User: What surface does this nanobody cover on its target, a DUF1828 domain-containing protein from Companilactobacillus sp.?

Target: MDNKEYFTFPFEVGPLNGVKLRSISDSGMTYISDEGKVVSKLVVSGISPTKIEECAAKFGVTFADQILSIKVNNSELKMGKDKILQTILILATSR

Starting nanobody: QVQLQESGGGLVQPGGSLRLSCAASGTIVSDSWLGWYRQAPGKERELVASIFGDGLTVYAESVEGRFTISRDNVKNTLYLQMNSLKPEDTAMYYCRDLYEDSWGQGTQVTVSS

Modelled complex:
């Protein structure tokens, strides 16, 4: 009964060596999440939760409960992936 | 099938400039997430710069202000303008499509007196 999908990106940037994002689709919408795993690596590397929140907001990405996520219409899936990846990449290179 | 071919590497003195080109086929540079990586002898490949389909660019801290990533959508070509080159920029430079995880074969940049 496993309907999860993961996207893996070989980042090799700053504290990150690969980024895995979970995708769940429901009723024409898709939810994409780092499941807190990228956030955890960024925080351990010294990036403040405040910087994470500020950066996420610029890209329309939600930062809540130490998790990065975005919810988009299925027709905008590529844009949603781009925005969460842009957030992560900027944070990973911001030191 | 994505194919990437780099060119423009060479030998240059410190403080000099080079422009790398990456001709792409099987992908459209304006729709892709593309980047330049480099690998110095004995080191791991590292991201230098990337550009998203919407034009957003991200640079490694070590090259910001000196390198500029750009593209020509008509020629379907990615560029890296490298200014104020330093000996530590010596590396094999690779073009990569990060969504397709495709690599070019690389072009050597050597910065030496």
């Amino acid at each position: 009964m496993d309907n999860k999908e993961y996207f893996t990106f070989p980042f090799e940037v700053g504290p990150l060596n690969g980024v895995k994002l979970r995708s769940i689709s429901d009723s024409g919408m898709t939810y994409i999440s780092d499941e807190g795993k990228v956030v955890s690596k960024l925080v351990v590397s010294g990036i403040s939760p405040t910087k994470i929140e500020e950066c996420a907001a610029k890209f329309g990405v939600t930062f809540a409960d130490q998790i990065l996520s975005i919810k988009v219409n299925n027709s905008e899936l590529k844009m949603g992936k781009d925005k969460i990846l842009q957030t992560i990449l900027i944070l990973a290179t911001s030191r | 099938q994505v194919q990437l071919q780099e060119s423009g590497g060479g030998l240059v003195q410190p403080g000099g400039s080079l422009r790398l080109s990456c001709a792409a086929s099987g992908t459209i540079v304006s729709d892709s997430w593309l980047g330049w990586y480099r690998q110095a002898p004995g080191k791991e490949r590292e991201l230098v710069a990337s550009i998203f389909g919407d034009g957003l660019t991200v640079y490694a801290e070590s090259v910001e202000g000196r390198f500029t990533i750009s593209r020509d959508n008509v020629k379907n070509t990615l560029y890296l303008q490298m200014n104020s080159l330093k000996p530590e920029d010596t590396a094999m430079y690779y073009c990569r499509d990060l969504y397709e995880d495709s690599w070019g074969q690389g072009t050597q940049v050597t910065v030496s007196s």

Advisor: It covers a helical face running from target Lys78 to Thr93, nearby Phe59, and a strand and loop from Phe9 to Val13. Numbering is sequential along each chain, without an antibody scheme. All structures and outcomes here are computed predictions, untested by experiment.

User: What happens with binder Phe52 to Arg, Tyr59 to Leu and Tyr99 to Gly?

Advisor: Phe52 in CDR2 lies against target Asp82, Leu85, Gln86 and Leu89. Tyr99 in CDR3 meets target Phe9 and Leu85 and hydrogen-bonds to Asp82, while binder Tyr59 has no steady contact. Computed binding goes down sharply from the start, and the mutant cannot be placed reliably. Removing two interface rings probably costs too much nonpolar contact.

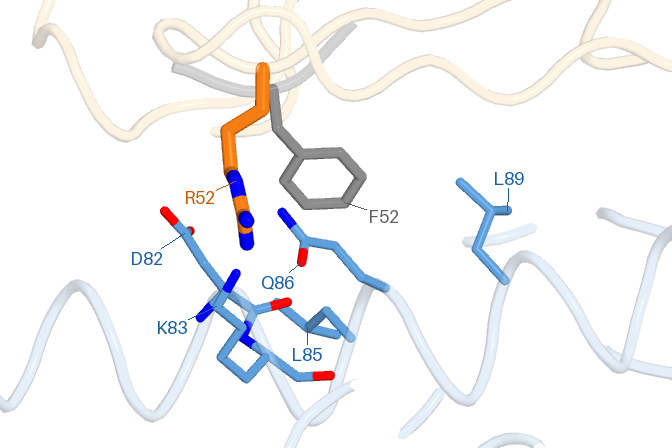
Phe52 to Arg is overlaid on the earlier pose near target Asp82, Leu85, Gln86 and Leu89, with the old side chain gray, the new orange and the target blue. Only one of the repeated predictions is pictured each time, with dashes for its possible hydrogen bonds; the text follows the consensus of the predictions, so the two can differ.

User: And Asp54 to His, Leu56 to Val and Leu98 to Glu?

Advisor: In CDR2, Asp54 forms a salt bridge with target Lys83 and a hydrogen bond with Gln86, and Leu56 touches target Phe59 and Gln86. Leu98 in CDR3 grazes target Phe9. Computed binding goes far down, leaving the pose uncertain. Losing the charge pair is one possible cause.

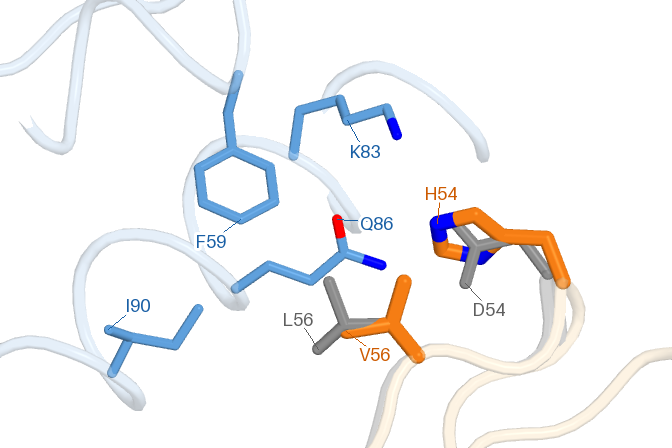
Leu56 to Val and Asp54 to His are overlaid on the earlier pose near target Phe59, Lys83 and Gln86.

User: What about Leu56 to Phe with Val58 to Tyr?

Advisor: Leu56 meets target Phe59 and Gln86, and Val58, also in CDR2, meets target Leu89 and Thr93. Computed binding goes up, making this the running best. The rings keep those partners and Phe56 adds target Ile90, although binder Phe52 loses target Leu89. The larger side chains probably cover this mostly nonpolar patch more fully.

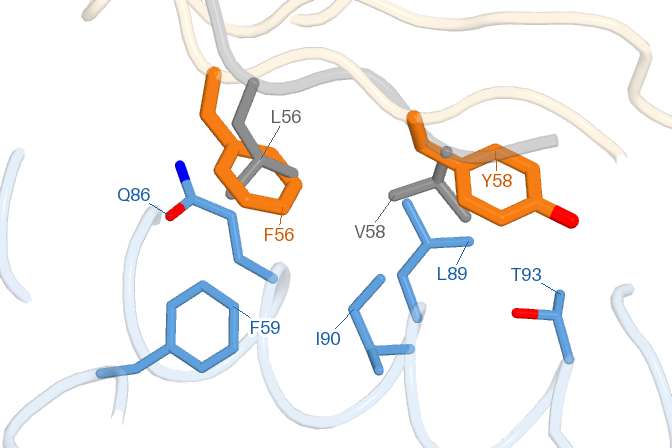
Leu56 to Phe and Val58 to Tyr appear with target Phe59, Gln86, Leu89, Ile90 and Thr93.

User: On that background, what do Trp33 to Tyr and Leu98 to Phe do?

Advisor: Trp33 in CDR1 rests on target Phe11 and Leu85, and Leu98 brushes target Phe9 and Pro10. Computed binding holds about level, so the running best stays. Tyr33 keeps both partners and Phe98 settles against Phe9, but binder Arg96 loses its bonds to target Pro10 and Glu12. Gains and losses may cancel.

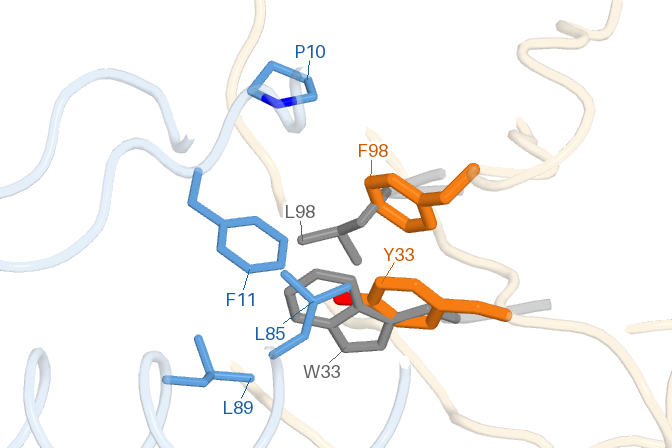
Trp33 to Tyr and Leu98 to Phe appear with target Pro10, Phe11, Leu85 and Leu89.

User: How about Tyr58 to Phe with Arg96 to Tyr?

Advisor: Tyr58 covers target Leu89 and Thr93. Arg96 in CDR3 leans on target Pro10, hydrogen-bonds to its backbone and forms a salt bridge with Glu12. Computed binding goes down. Phe58 keeps its partners, but Tyr96 retains only the nonpolar Pro10 contact, and binder Glu44 comes near the like-charged target Glu12. Binder Trp33 and Tyr99 also lose contacts, so the cost may be spread out.

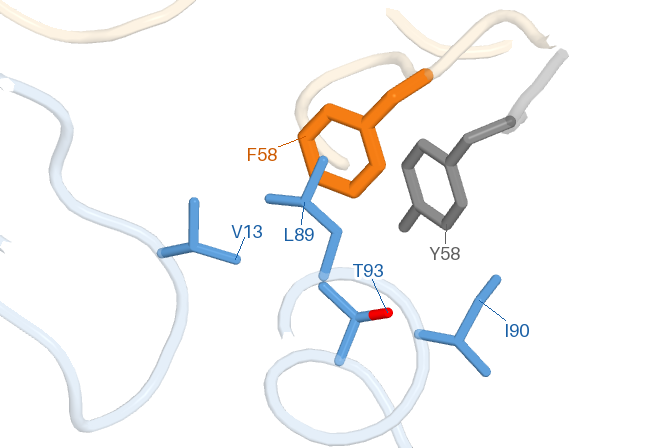
Tyr58 to Phe appears with target Val13, Leu89, Ile90 and Thr93.

User: What of Asp31 to Ser with Phe52 to Arg?

Advisor: Asp31 in CDR1 makes a backbone hydrogen bond with target Lys78, and Phe52 touches target Asp82, Leu85 and Gln86. Computed binding goes down steeply, with no trustworthy pose. Serine could keep a backbone bond, so suspicion falls on the charged arginine facing Leu85.

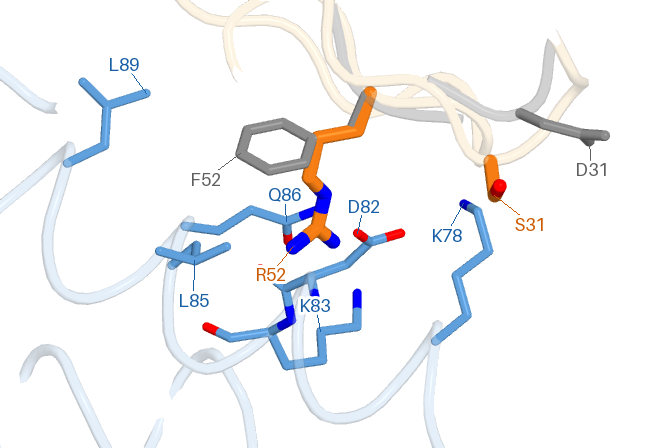
Phe52 to Arg and Asp31 to Ser are overlaid on the earlier pose near target Lys78, Asp82, Leu85 and Gln86.

User: And Asp54 to Gln, Leu98 to Val and Asp101 to Met?

Advisor: Asp54 bonds to target Lys83 and Gln86, though it sits near the like-charged Asp82. Leu98 skims target Phe9 and Pro10, and Asp101 in CDR3 touches Pro10. Down goes computed binding, by a wide margin, and the placement is unreliable. Neutral glutamine cannot form the salt bridge, which may matter more than relieving repulsion.

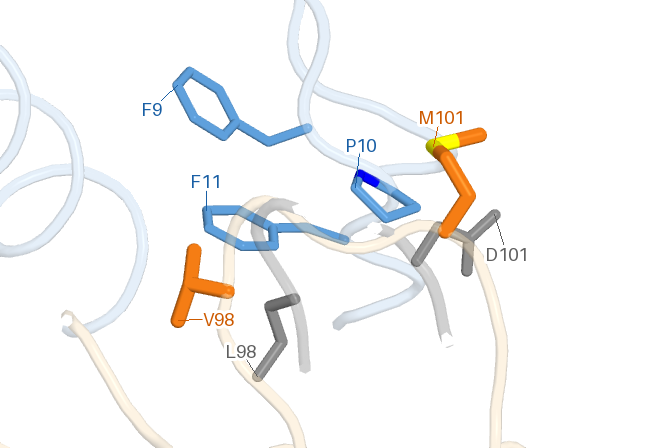
Leu98 to Val and Asp101 to Met appear with target Phe9, Pro10 and Phe11.

User: What about Phe56 to Gln, Tyr58 to Ile and Arg96 to Ser?

Advisor: Phe56 contacts target Phe59, Gln86 and Ile90, Tyr58 contacts target Leu89 and Thr93, and Arg96 holds target Pro10 and Glu12. Computed binding goes down heavily, and no dependable pose emerges. The mutant probably weakens its hold on helix and loop at once.

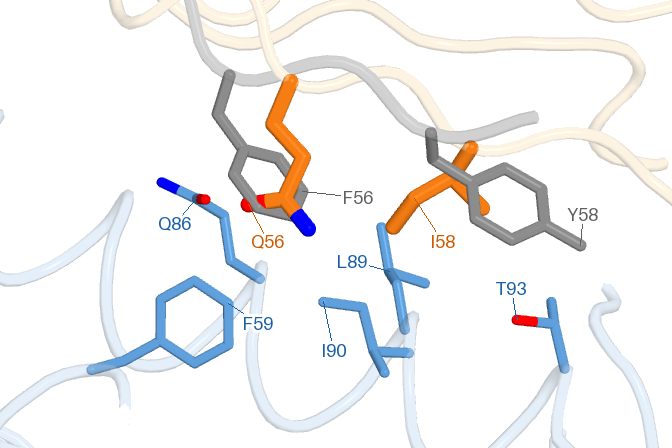
Tyr58 to Ile and Phe56 to Gln appear with target Phe59, Gln86, Leu89, Ile90 and Thr93.

User: And Phe52 to His with Asp54 to Lys?

Advisor: Phe52 sits over target Asp82, Leu85 and Gln86, while Asp54 pairs with target Lys83 and Gln86. This sends computed binding far down, with the pose in doubt. Histidine is more polar than phenylalanine, and lysine would plausibly repel Lys83.

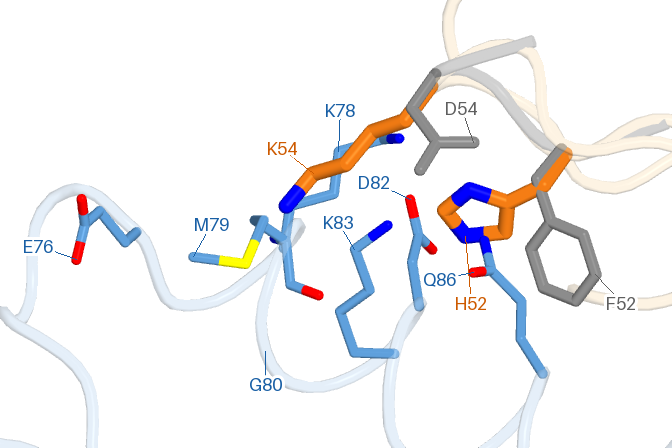
Phe52 to His and Asp54 to Lys are overlaid on the earlier pose near target Asp82, Lys83 and Gln86.

User: What if Trp33 to Tyr, Arg96 to Tyr and Leu98 to Phe come together?

Advisor: Trp33 touches target Phe11 and Leu85, Arg96 bonds to target Pro10 and Glu12, and Leu98 only brushes target Phe9 and Pro10. Computed binding goes up greatly, and all three carry into the new running best. Tyr33 keeps its partners, Tyr96 rests on Pro10, and Phe98 spans Phe9, Pro10 and Phe11. Binder framework Tyr37 now touches Pro10 and hydrogen-bonds to its backbone, while binder Asp101 lets go.

The earlier Tyr33 and Phe98 mutant differs only at 96, so Tyr96 makes the difference here. Since it also appeared in a mutant that fell, it probably depends on its neighbours, completing an aromatic cluster around the proline.

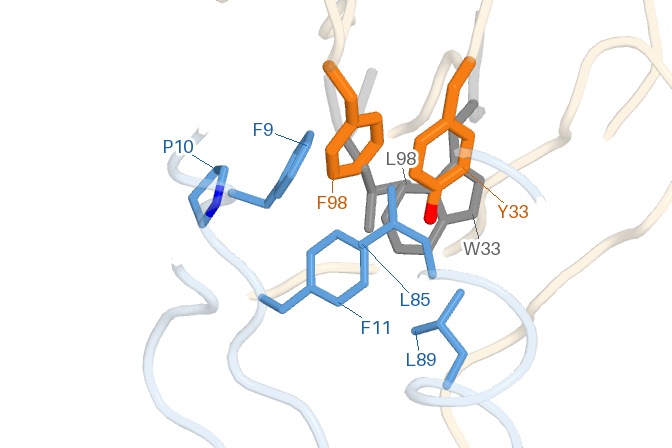
Trp33 to Tyr and Leu98 to Phe appear with target Phe9, Pro10, Phe11 and Leu85.

User: From there, what about Tyr33 to Val, Gly53 to Glu and Phe56 to Trp?

Advisor: Tyr33 meets target Phe11 and Leu85, Gly53 in CDR2 grazes target Asp82, and Phe56 meets target Phe59, Gln86 and Ile90. Computed binding goes down markedly. Val33 loses both partners, Glu53 puts negative charge beside Asp82, and Trp56 trades target Phe59 for Leu89. Each could contribute.

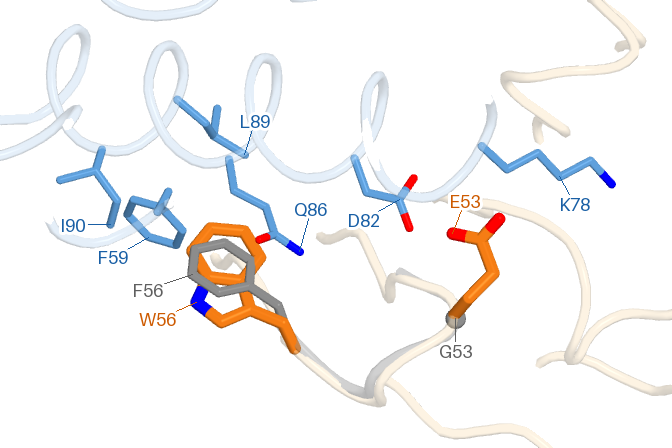
Phe56 to Trp and Gly53 to Glu appear with target Phe59, Asp82, Gln86, Leu89 and Ile90.

User: And Asp54 to Arg with Tyr96 to Phe?

Advisor: Asp54 bonds to target Lys83 and Gln86, and Tyr96 rests on target Pro10. Computed binding goes a long way down, without a credible pose. Positive charge facing Lys83 is the likelier cause, though the lost hydroxyl at 96 is not tested separately.

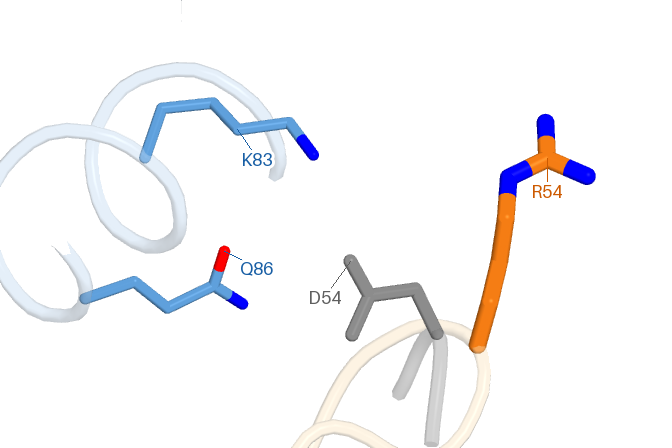
Asp54 to Arg is overlaid on the earlier pose near target Lys83 and Gln86.

User: How do Phe56 to Ile, Tyr58 to Val and Tyr96 to Arg fare?

Advisor: Phe56 touches target Phe59, Gln86 and Ile90, Tyr58 now reaches target Val13 besides Leu89 and Thr93, and Tyr96 touches target Pro10. Computed binding goes down severely, and the placement is unclear. Two substitutions restore starting residues, but losing three rings probably strips too much contact.

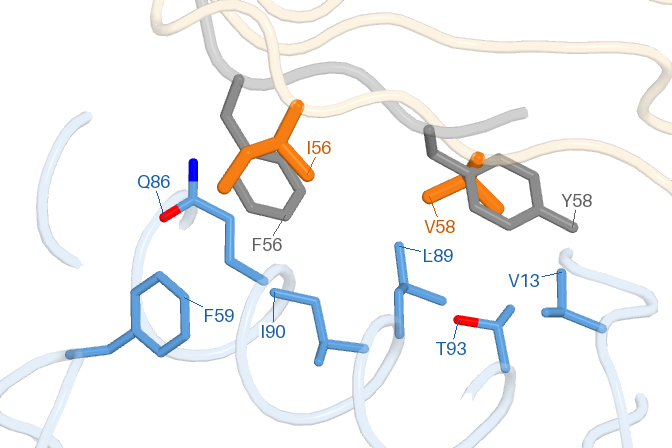
Phe56 to Ile and Tyr58 to Val appear with target Val13, Phe59, Gln86, Leu89, Ile90 and Thr93.

User: What about Phe56 to Ala with Tyr58 to Phe?

Advisor: Phe56 covers target Phe59, Gln86 and Ile90, and Tyr58 covers target Val13, Leu89 and Thr93. By a large step, computed binding goes down. Ala56 just skims Gln86, while Phe58 contacts Leu89 and Ile90 but loses Val13 and Thr93. Alanine seems too small to fill this patch.

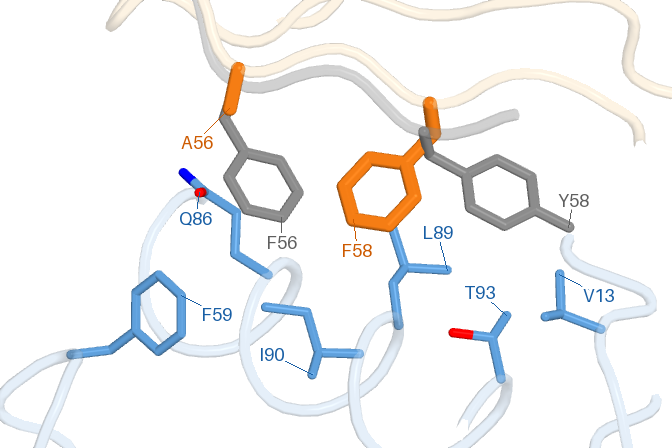
Tyr58 to Phe and Phe56 to Ala appear with target Val13, Phe59, Gln86, Leu89, Ile90 and Thr93.

User: And Phe52 to Lys, Tyr58 to Ile and Tyr99 to Met?

Advisor: Phe52 and Tyr58 together cover the target helix from Asp82 to Thr93. Tyr99 touches target Phe9, Lys81 and Leu85 and hydrogen-bonds to the side chain and backbone of Asp82. Computed binding goes down drastically, and the pose is unresolved. Lost rings and lost hydrogen bonds are both plausible causes.

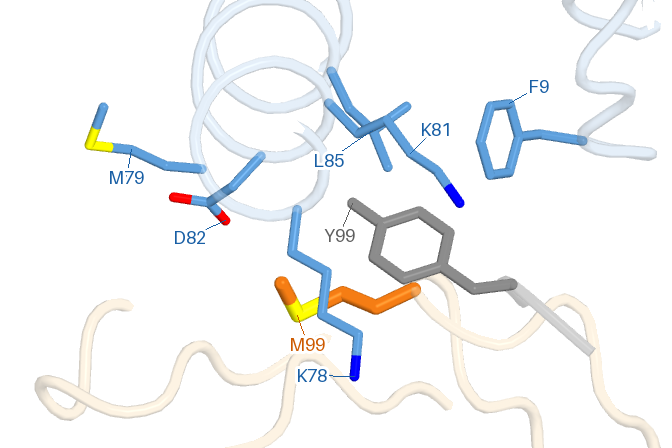
Tyr99 to Met appears with target Phe9, Lys81, Asp82 and Leu85.

User: What about Phe56 to Trp with Tyr99 to Phe?

Advisor: Phe56 meets target Phe59, Gln86 and Ile90, while Tyr99 touches target Phe9, Lys81 and Leu85 and bonds to Asp82. Although both stay aromatic, computed binding goes far down. Trp56 again trades Phe59 for Leu89. Phe99 gains target Lys78 but loses Leu85 and the Asp82 bonds. Ring shape and the hydroxyl may both matter.

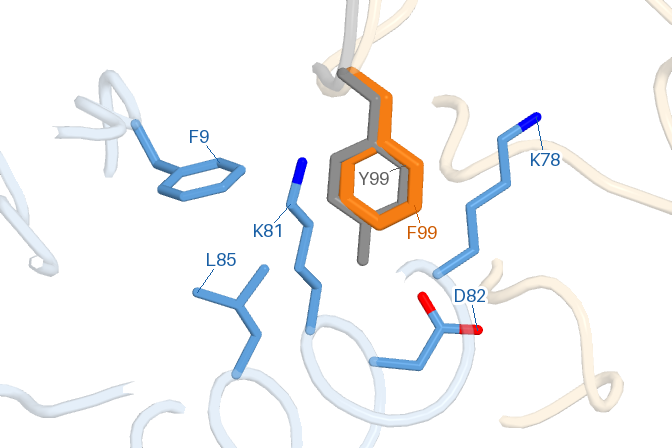
Tyr99 to Phe appears with target Phe9, Lys78, Lys81, Asp82 and Leu85.

User: Which design is best overall?

Advisor: It carries Trp33 to Tyr, Leu56 to Phe, Val58 to Tyr, Arg96 to Tyr and Leu98 to Phe. Its computed binding is far above the start, and its interface is confidently predicted.

Final nanobody: QVQLQESGGGLVQPGGSLRLSCAASGTIVSDSYLGWYRQAPGKERELVASIFGDGFTYYAESVEGRFTISRDNVKNTLYLQMNSLKPEDTAMYYCYDFYEDSWGQGTQVTVSS

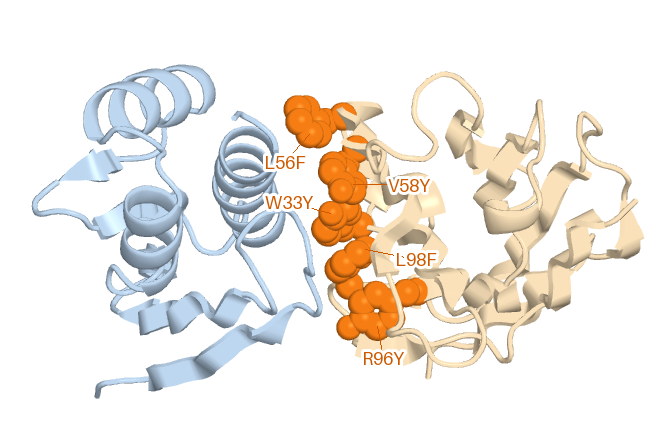
The final complex shows the target in pale blue, the binder in pale orange and the changed side chains as orange spheres.

User: So what does this target want from a binder?

Advisor: The predictions favor aromatic cover of two patches. Along the helix, binder Phe52 lies over target Leu85 and Leu89, Phe56 reaches target Phe59 and Ile90, and Tyr58 covers target Leu89 and Thr93. Around target Phe9, Pro10 and Phe11, they favor binder Tyr33, Tyr96 and Phe98 together, supported by Tyr37. The favored polar anchors are binder Asp54, facing target Lys83 and Gln86, and Tyr99, bonding to target Asp82.

They disfavor polar or charged residues at binder 52, losing the acid at 54, smaller side chains or tryptophan at 56, and replacing tyrosine at 58 or 99. Because every mutant combines substitutions, these single-position preferences remain inferences.